Recognition of a STAS domain by a nanobody

A small, partly helical protein offers a binder a mixed surface, where leucines and alanines lie beside charged and amide side chains. Covering the hydrocarbon is favorable, but polar groups buried along with it need partners to replace the water they lose. This was the problem posed by a STAS domain-containing protein from Rhodobacterales.

Target sequence: MSDSYRLPARLDLPAAEPLAQALRGRLGANMTLDGSDVTHLGALCLQVLLSAARTVRHAGHDFALVNASDRLTEQLASLGFTPDRLSGGAE

Starting nanobody (VHH): EVQLVESGGGLVQTGGSLRLSCTASGSISSFLLIGWYRQVPGTQYELVAGILSGGNTIYEDSVKGRFTISRDNAKNTLYLQMNSLKPEDTGMYYCAGILMSTLSISWGQGTQVTVSS

Backbone model:
């Protein structure tokens, strides 16, 4: 049914390995991440998200980041990204 | 697995310069993003500078214009040139990246940078 994964509030350095482990098990299907709870995004967790997006698309599936909180959007912007660039939603 | 080893840290006076090196046991172009992180005392680690596999760079706002990240693919080495150092730049600096194909995280052991007034 829904394969949405709700991201934890703090995606800081200690969260990077648990996040990678959680996403590693989902790389064989469409991946939709819910960013509504996120209050902090560190660059290593961003690397995890970027790597997952690329891997999922290489396998022929879709990747999307949905419901990005304002805080998450601000943190992505400080690292040079937008939710759309992660989601690959451009036509 | 790819191992990362940092060097180049040390004690320097305000206004001084250091060059950090991070040598990989495999190709550094295998990382989607590889970069330098520092630990802010009592808080979280933050990205200082990163370089994407396509060559684009990312810098924390507080270091823009003072720090330059670069890589030498032939030597499998990532560099951070740190100029105009300030006491607030003091911290442990780590090289880290995630392999594109496996989501495996690689960390270095860290190198200490101390900037005295």
């Amino acid at each position: 049914m829904s394969d949405s994964y709700r991201l934890p509030a703090r995606l800081d350095l200690p969260a990077a390995e648990p996040l990678a482990q959680a996403l590693r098990g989902r790389l064989g299907a469409n991946m939709t991440l819910d960013g509504s709870d996120v209050t902090h995004l560190g660059a290593l967790c961003l690397q995890v998200l970027l790597s997952a997006a690329r891997t999922v698309r290489h396998a022929g599936h879709d990747f999307a980041l949905v419901n990005a909180s304002d805080r998450l959007t601000e943190q992505l912007a400080s690292l040079g990204f937008t939710p759309d660039r992660l989601s690959g939603g451009a036509e | 697995e790819v191992q990362l080893v940092e060097s180049g840290g040390g004690l320097v006076q305000t206004g001084g310069s250091l060059r950090l090196s991070c040598t990989a046991s495999g190709s550094i172009s295998s990382f989607l993003l590889i970069g330098w992180y520092r630990q802010v005392p009592g808080t979280q680690y933050e990205l200082v500078a990163g370089i994407l596999s396509g060559g684009n760079t990312i810098y924390e706002d507080s270091v823009k214009g003072r720090f330059t990240i670069s890589r030498d693919n032939a030597k499998n080495t990532l560099y951070l040139q740190m100029n105009s150092l300030k006491p607030e730049d003091t911290g442990m600096y780590y090289c880290a990246g995630i392999l594109m194909s496996t989501l495996s995280i690689s960390w270095g052991q860290g190198t200490q940078v101390t900037v005295s007034s």

All structures and effects on binding were estimates from structure prediction, and none was measured. Residues were numbered sequentially along each chain rather than by an antibody scheme. Every mutation was in the nanobody, and each mutant was made from, and compared with, the current lead. At first this was the starting design, which had no reliably modelled position on the target.

The first mutant, L32S/L103D, replaced leucines in the binding loops CDR1 and CDR3 with small polar residues. Neither leucine had a known partner. The pair was predicted to destabilize the complex and was dropped. The mutant also lacked a reliable pose, so no contact could explain the difference.

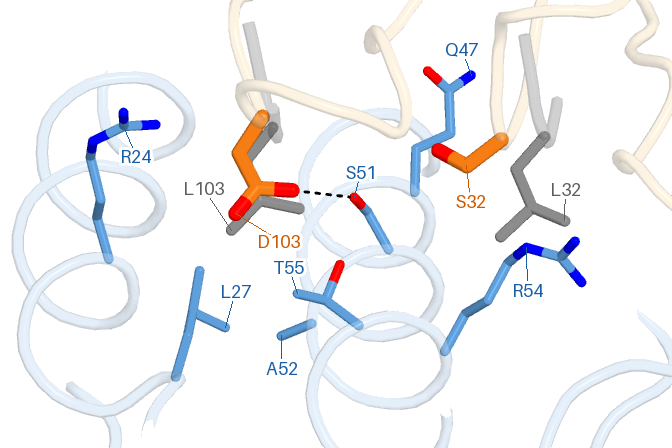
L32S/L103D near target Arg24, Gln47, Ser51 and Arg54, with old side chains in gray, new ones in orange and target residues in blue. Only one of the repeated predictions is pictured each time, with dashes for its possible hydrogen bonds; the discussion ignores those that don't recur across predictions.

S53I/I105T added hydrocarbon to CDR2 and put a hydroxyl into CDR3, again at positions with no assignable contacts. This mutant was expected to be a weaker binder than the starting design. Its placement stayed uncertain, leaving the cause unknown.

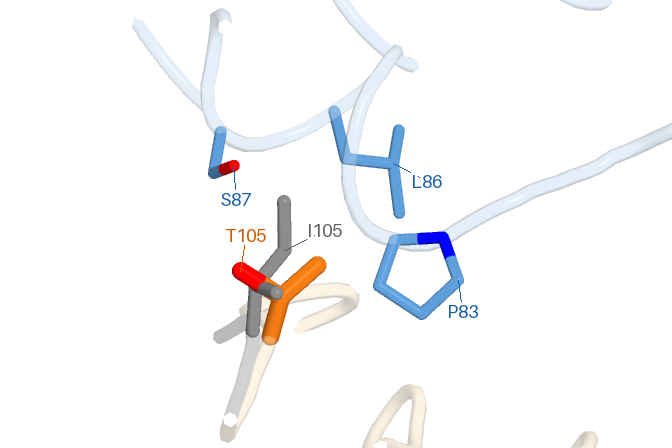
I105T with target Pro83, Leu86 and Ser87, the old binder overlaid on the new pose.

In L33I/I105N, a CDR1 leucine became its isomer and Ile105 became an amide. What the old residues touched was unknown. The combination was predicted to be damaging. As with threonine, a polar residue at 105 had accompanied a loss, although no dependable interface showed why.

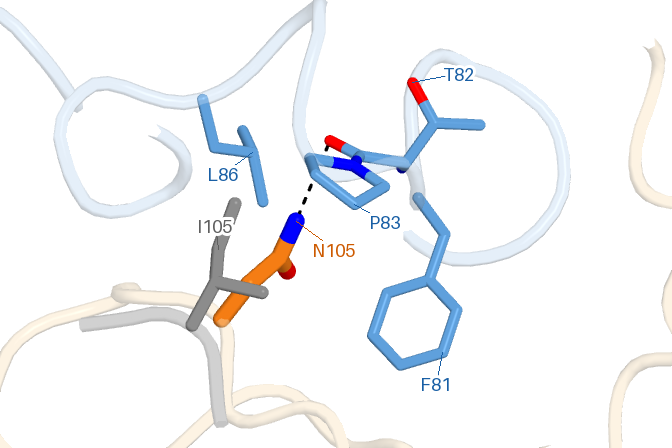
I105N with target Phe81, Thr82, Pro83 and Leu86, the old binder superimposed on the new pose.

I98M/S104D altered two CDR3 residues without established partners, introducing a flexible thioether and a negative charge. The prediction was for a less stable complex, and neither new side chain could be placed against the target with confidence.

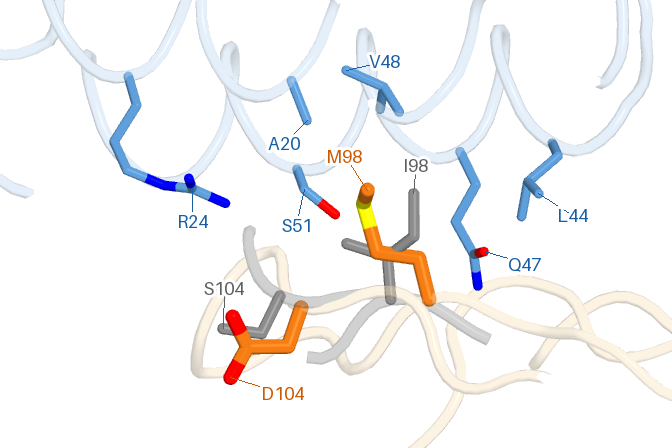
I98M/S104D beside target Arg24, Leu44, Gln47 and Val48.

G97L/I105A added bulk at the base of CDR3 and removed it farther along, where contacts were likewise undefined. A weaker binder was expected. Replacing glycine restricts the backbone and may have disturbed the loop, but the unresolved pose offered no evidence for this.

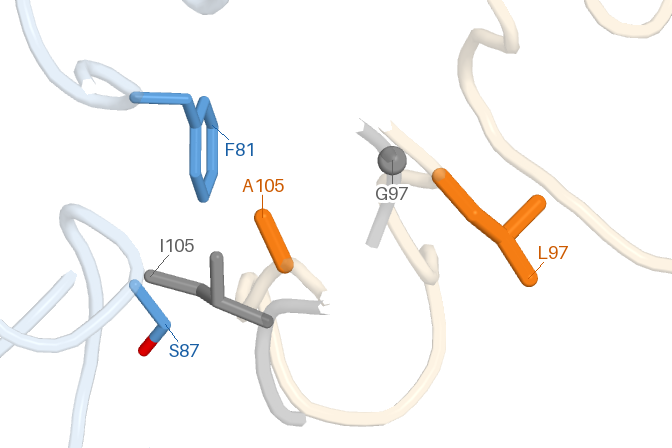
G97L/I105A with target Phe81 and Ser87, the old binder laid over the new pose.

L103R/I105V placed a positive charge in CDR3 and shortened a nearby isoleucine, neither original residue having a defined partner. Together the mutations were predicted to destabilize the complex. No convincing binding mode emerged to account for it.

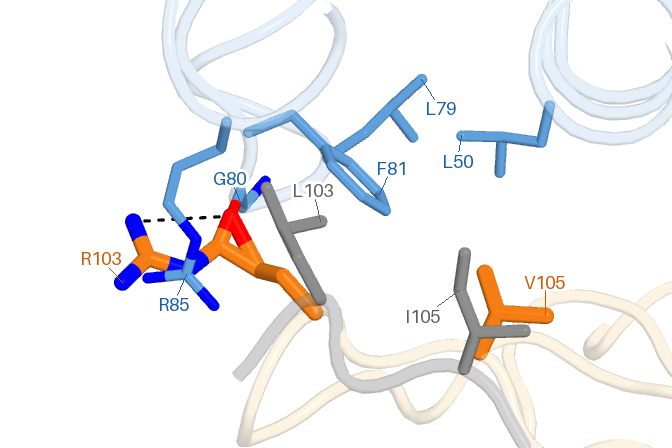
L103R/I105V with target Leu50, Leu79, Phe81 and Arg85, the old binder overlaid on the new pose.

I34H/G97H introduced imidazole rings in CDR1 and CDR3, in place of residues with no known target contacts. It was predicted to be damaging, and its orientation remained in doubt. Such positions often face the nanobody's own core, so crowding there was one possibility.

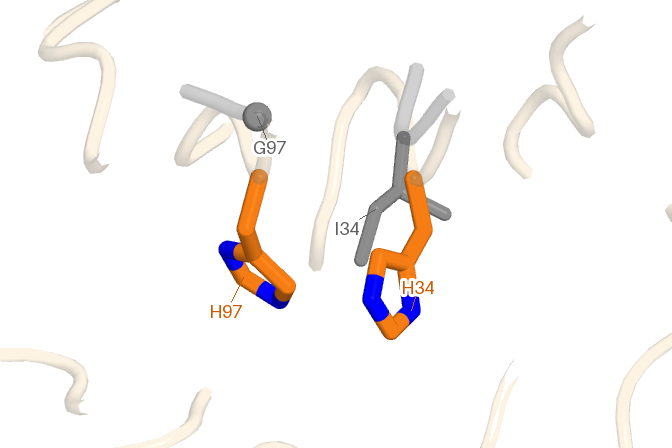
I34H/G97H, the old binder superimposed on the new pose, with no target residue close enough to draw.

I98H/L103Y exchanged two aliphatic CDR3 residues, still without assigned partners, for polar aromatics. The result was expected to bind more weakly than the current lead, for reasons that its uncertain pose could not reveal.

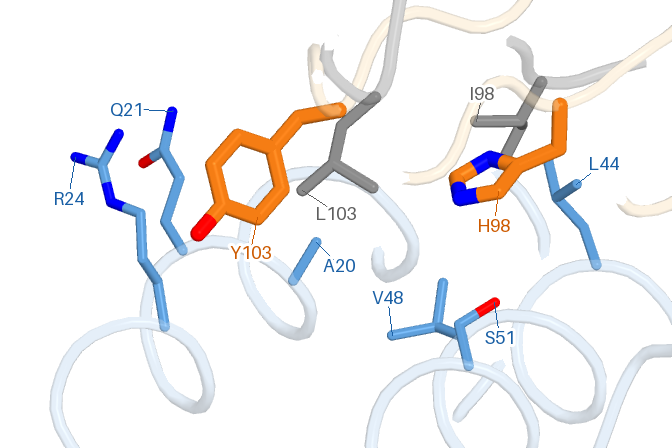
I98H/L103Y with target Ala20, Arg24, Val48 and Ser51, the old binder laid over the new pose.

I58Q/L103G made a CDR2 position polar and removed the side chain at 103. The old contacts were unknown here too. The mutations were predicted to destabilize the complex and gave no reliable pose, so the starting design remained the current lead.

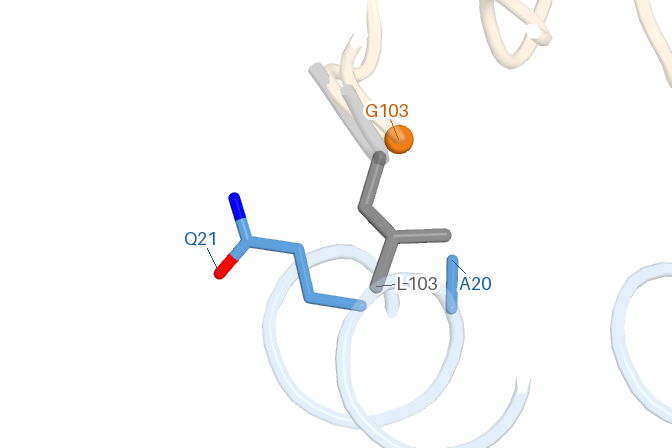
L103G with target Ala20 and Gln21, the old binder overlaid on the new pose.

L32I/I98R moved a branch point in CDR1 and put a long cationic side chain into CDR3, replacing residues with no defined partners. This mutant was predicted to be advantageous and became the current lead. Its pose could now be interpreted. Ile32 rested against target Ser51 and Arg54. Arg98 formed a salt bridge with target Glu17 and a hydrogen bond to Gln47, while lying along Gln47, Val48 and Ser51. Arginine can cover nonpolar surface with its stem and reach a charge with its tip, which may have helped to fix an orientation. The contributions of the two mutations could not be separated.

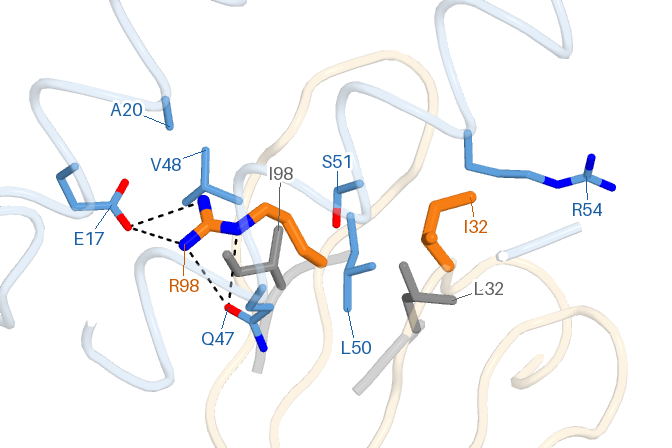
L32I/I98R among target Glu17, Gln47, Val48, Ser51 and Arg54.

G54N/R98I added an amide to CDR2, where Gly54 had only grazed target Glu91. It also restored isoleucine in place of the arginine that paired with target Glu17 and bonded to Gln47. The mutant was expected to be a much stronger binder, and it became the current lead, with Ile32 retained. In a shifted pose, Asn54 formed a hydrogen bond to the backbone of target Leu79 and lay against Phe81, while Ile98 met target Gln47 and Val48.

Elsewhere, nanobody Ile34 gained a backbone hydrogen bond and close contact with target Gln47, and framework Tyr37 reached target Leu13. Nanobody Ile32 left target Ser51 and Arg54, and nanobody Leu33 left Gln47. The salt bridge was evidently dispensable. A new polar anchor in CDR2 and a compact residue at 98 plausibly allowed a closer fit, though neither mutation could be credited alone.

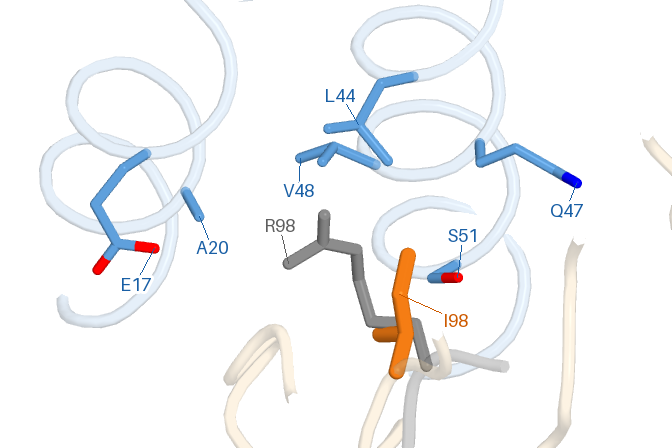
R98I with target Glu17, Leu44, Gln47, Val48 and Ser51.

L52W/S53D changed adjacent CDR2 residues. Leu52 had nestled among target Leu46, Gln47, Leu50, Leu79 and Phe81, whereas Ser53 only brushed Gln47, Leu50 and Phe81. The pair was predicted to destabilize the complex greatly and was discarded. Trp52 kept only target Leu50 and Phe81, and Asp53 found no lasting partner. As the pose moved, nanobody Tyr37 reached target Ala43 and the backbone of nanobody Leu103 bonded to target Arg24, but the backbone hydrogen bonds from nanobody Ile34 and Ile51 to target Gln47 broke. The indole was probably too large for the space leucine had filled, and a carboxylate beside this nonpolar patch may have added to the cost.

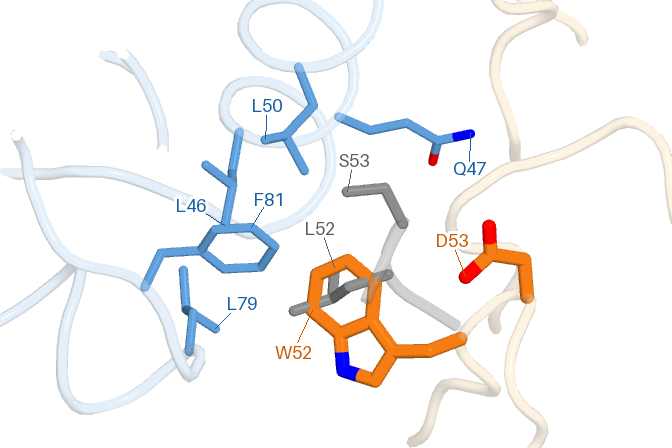
L52W/S53D with target Leu46, Gln47, Leu50, Leu79 and Phe81.

I98P/S104Y returned to CDR3, where Ile98 lay against target Gln47 and Val48 and Ser104 scarcely reached target Arg24. The predicted damage was severe, and the current lead was kept. Pro98 preserved the old contacts and added target Ser51, while Tyr104 still only skimmed Arg24. Target Gln47, however, changed partners. It lost the backbones of nanobody Ile34 and Ile51 and bonded instead to the Leu33 backbone and to Tyr37. Proline lacks a backbone NH and restricts the chain, so it may have distorted the arrangement around the glutamine, although an effect of the tyrosine could not be excluded.

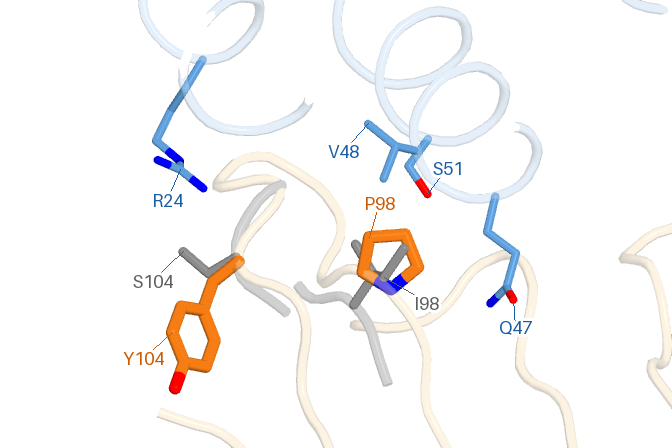
I98P/S104Y with target Arg24, Gln47, Val48 and Ser51.

S104P/I105L altered the same lightly engaged serine together with Ile105, which contacted target Ala16 and Leu44. A far weaker binder was expected, and neither mutation was kept. The nanobody no longer had a reliable pose. Proline may have bent CDR3 away from the target, or leucine's different branching may have spoiled the fit.

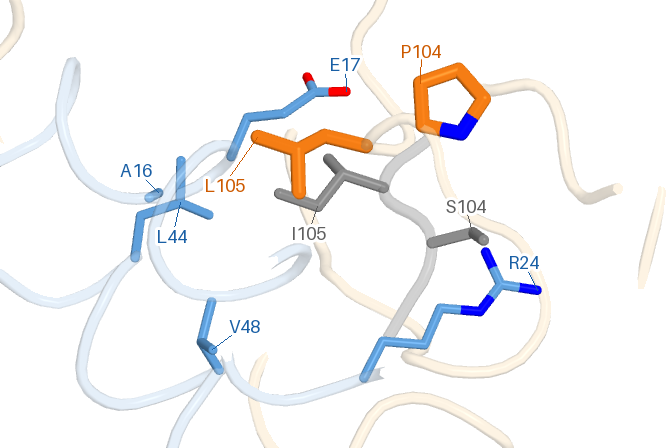
S104P/I105L near target Ala16, Glu17, Arg24, Leu44 and Val48.

L52W/L103I changed two extensively engaged leucines. Leu52 occupied the patch around target Leu50, Leu79 and Phe81, and Leu103 sat among target Ala20, Leu23, Leu27, Ser51 and Ala52. The mutations were predicted to be highly damaging and were set aside. No dependable pose survived. Since the earlier Trp52 mutant had retained one, isoleucine at 103 may have compounded the harm, perhaps because it branches closer to the backbone than leucine does.

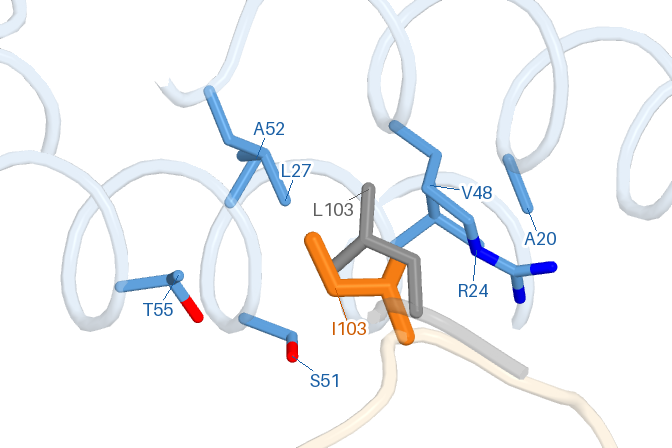
L103I with target Ala20, Arg24, Leu27, Ser51 and Ala52.

L52Y/L103V replaced the same leucines, in the same two nonpolar patches, with a phenol and a shorter branched side chain. This too was predicted to destabilize the complex greatly, and the current lead stood. Without a reliable pose the reason could only be inferred, but the pattern recurred: a rigid ring at 52 and a β-branched residue at 103 seemed to reproduce leucine's shape poorly.

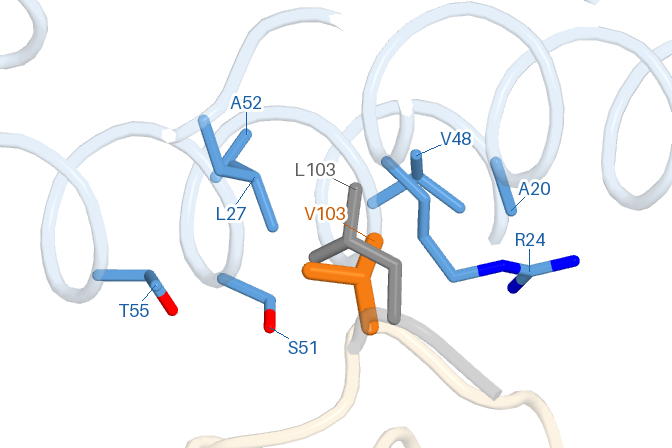
L103V with target Ala20, Arg24, Leu27, Ser51 and Ala52.

The best design overall was therefore the G54N/R98I mutant, which differed from the start only by L32I/G54N. It had a confidently modelled interface and was expected to be a much stronger binder than the starting nanobody.

Final sequence: EVQLVESGGGLVQTGGSLRLSCTASGSISSFILIGWYRQVPGTQYELVAGILSNGNTIYEDSVKGRFTISRDNAKNTLYLQMNSLKPEDTGMYYCAGILMSTLSISWGQGTQVTVSS

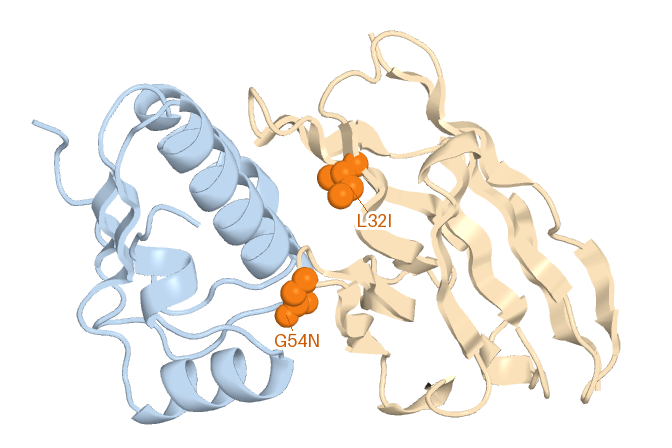
The whole final complex, with the target in pale blue, the nanobody in pale orange and the side chains that differ from the start as orange spheres.

The predictions favored aliphatic side chains fitted to a largely helical, nonpolar face. Nanobody Leu52 filled the patch formed by target Leu46, Leu50, Leu79 and Phe81, and nanobody Leu103 the one bounded by target Ala20, Leu23, Leu27 and Ala52. Ile98 and Ile105 covered target Val48, Ala16 and Leu44, while Met100 lay on target Ser51 and Arg54. The framework also took part, with Tyr37, Tyr45, Leu47 and Trp107 together covering target Leu13, Ala43 and Leu44.

The favored polar contacts relied on backbone groups. Target Gln47 was held by the main chain of nanobody Ile34 and Ile51, and the backbone of target Leu79 by nanobody Asn54 and Asn56, which made a small amide the preferred choice at 54. Ile32 was retained, though it had no evident role in the final interface. With the caution that all mutations came in pairs, the predictions argued against aromatics at 52, replacements for Leu103 or Ile105, proline at 98 or 104, and changes that pulled target Gln47 from its backbone partners.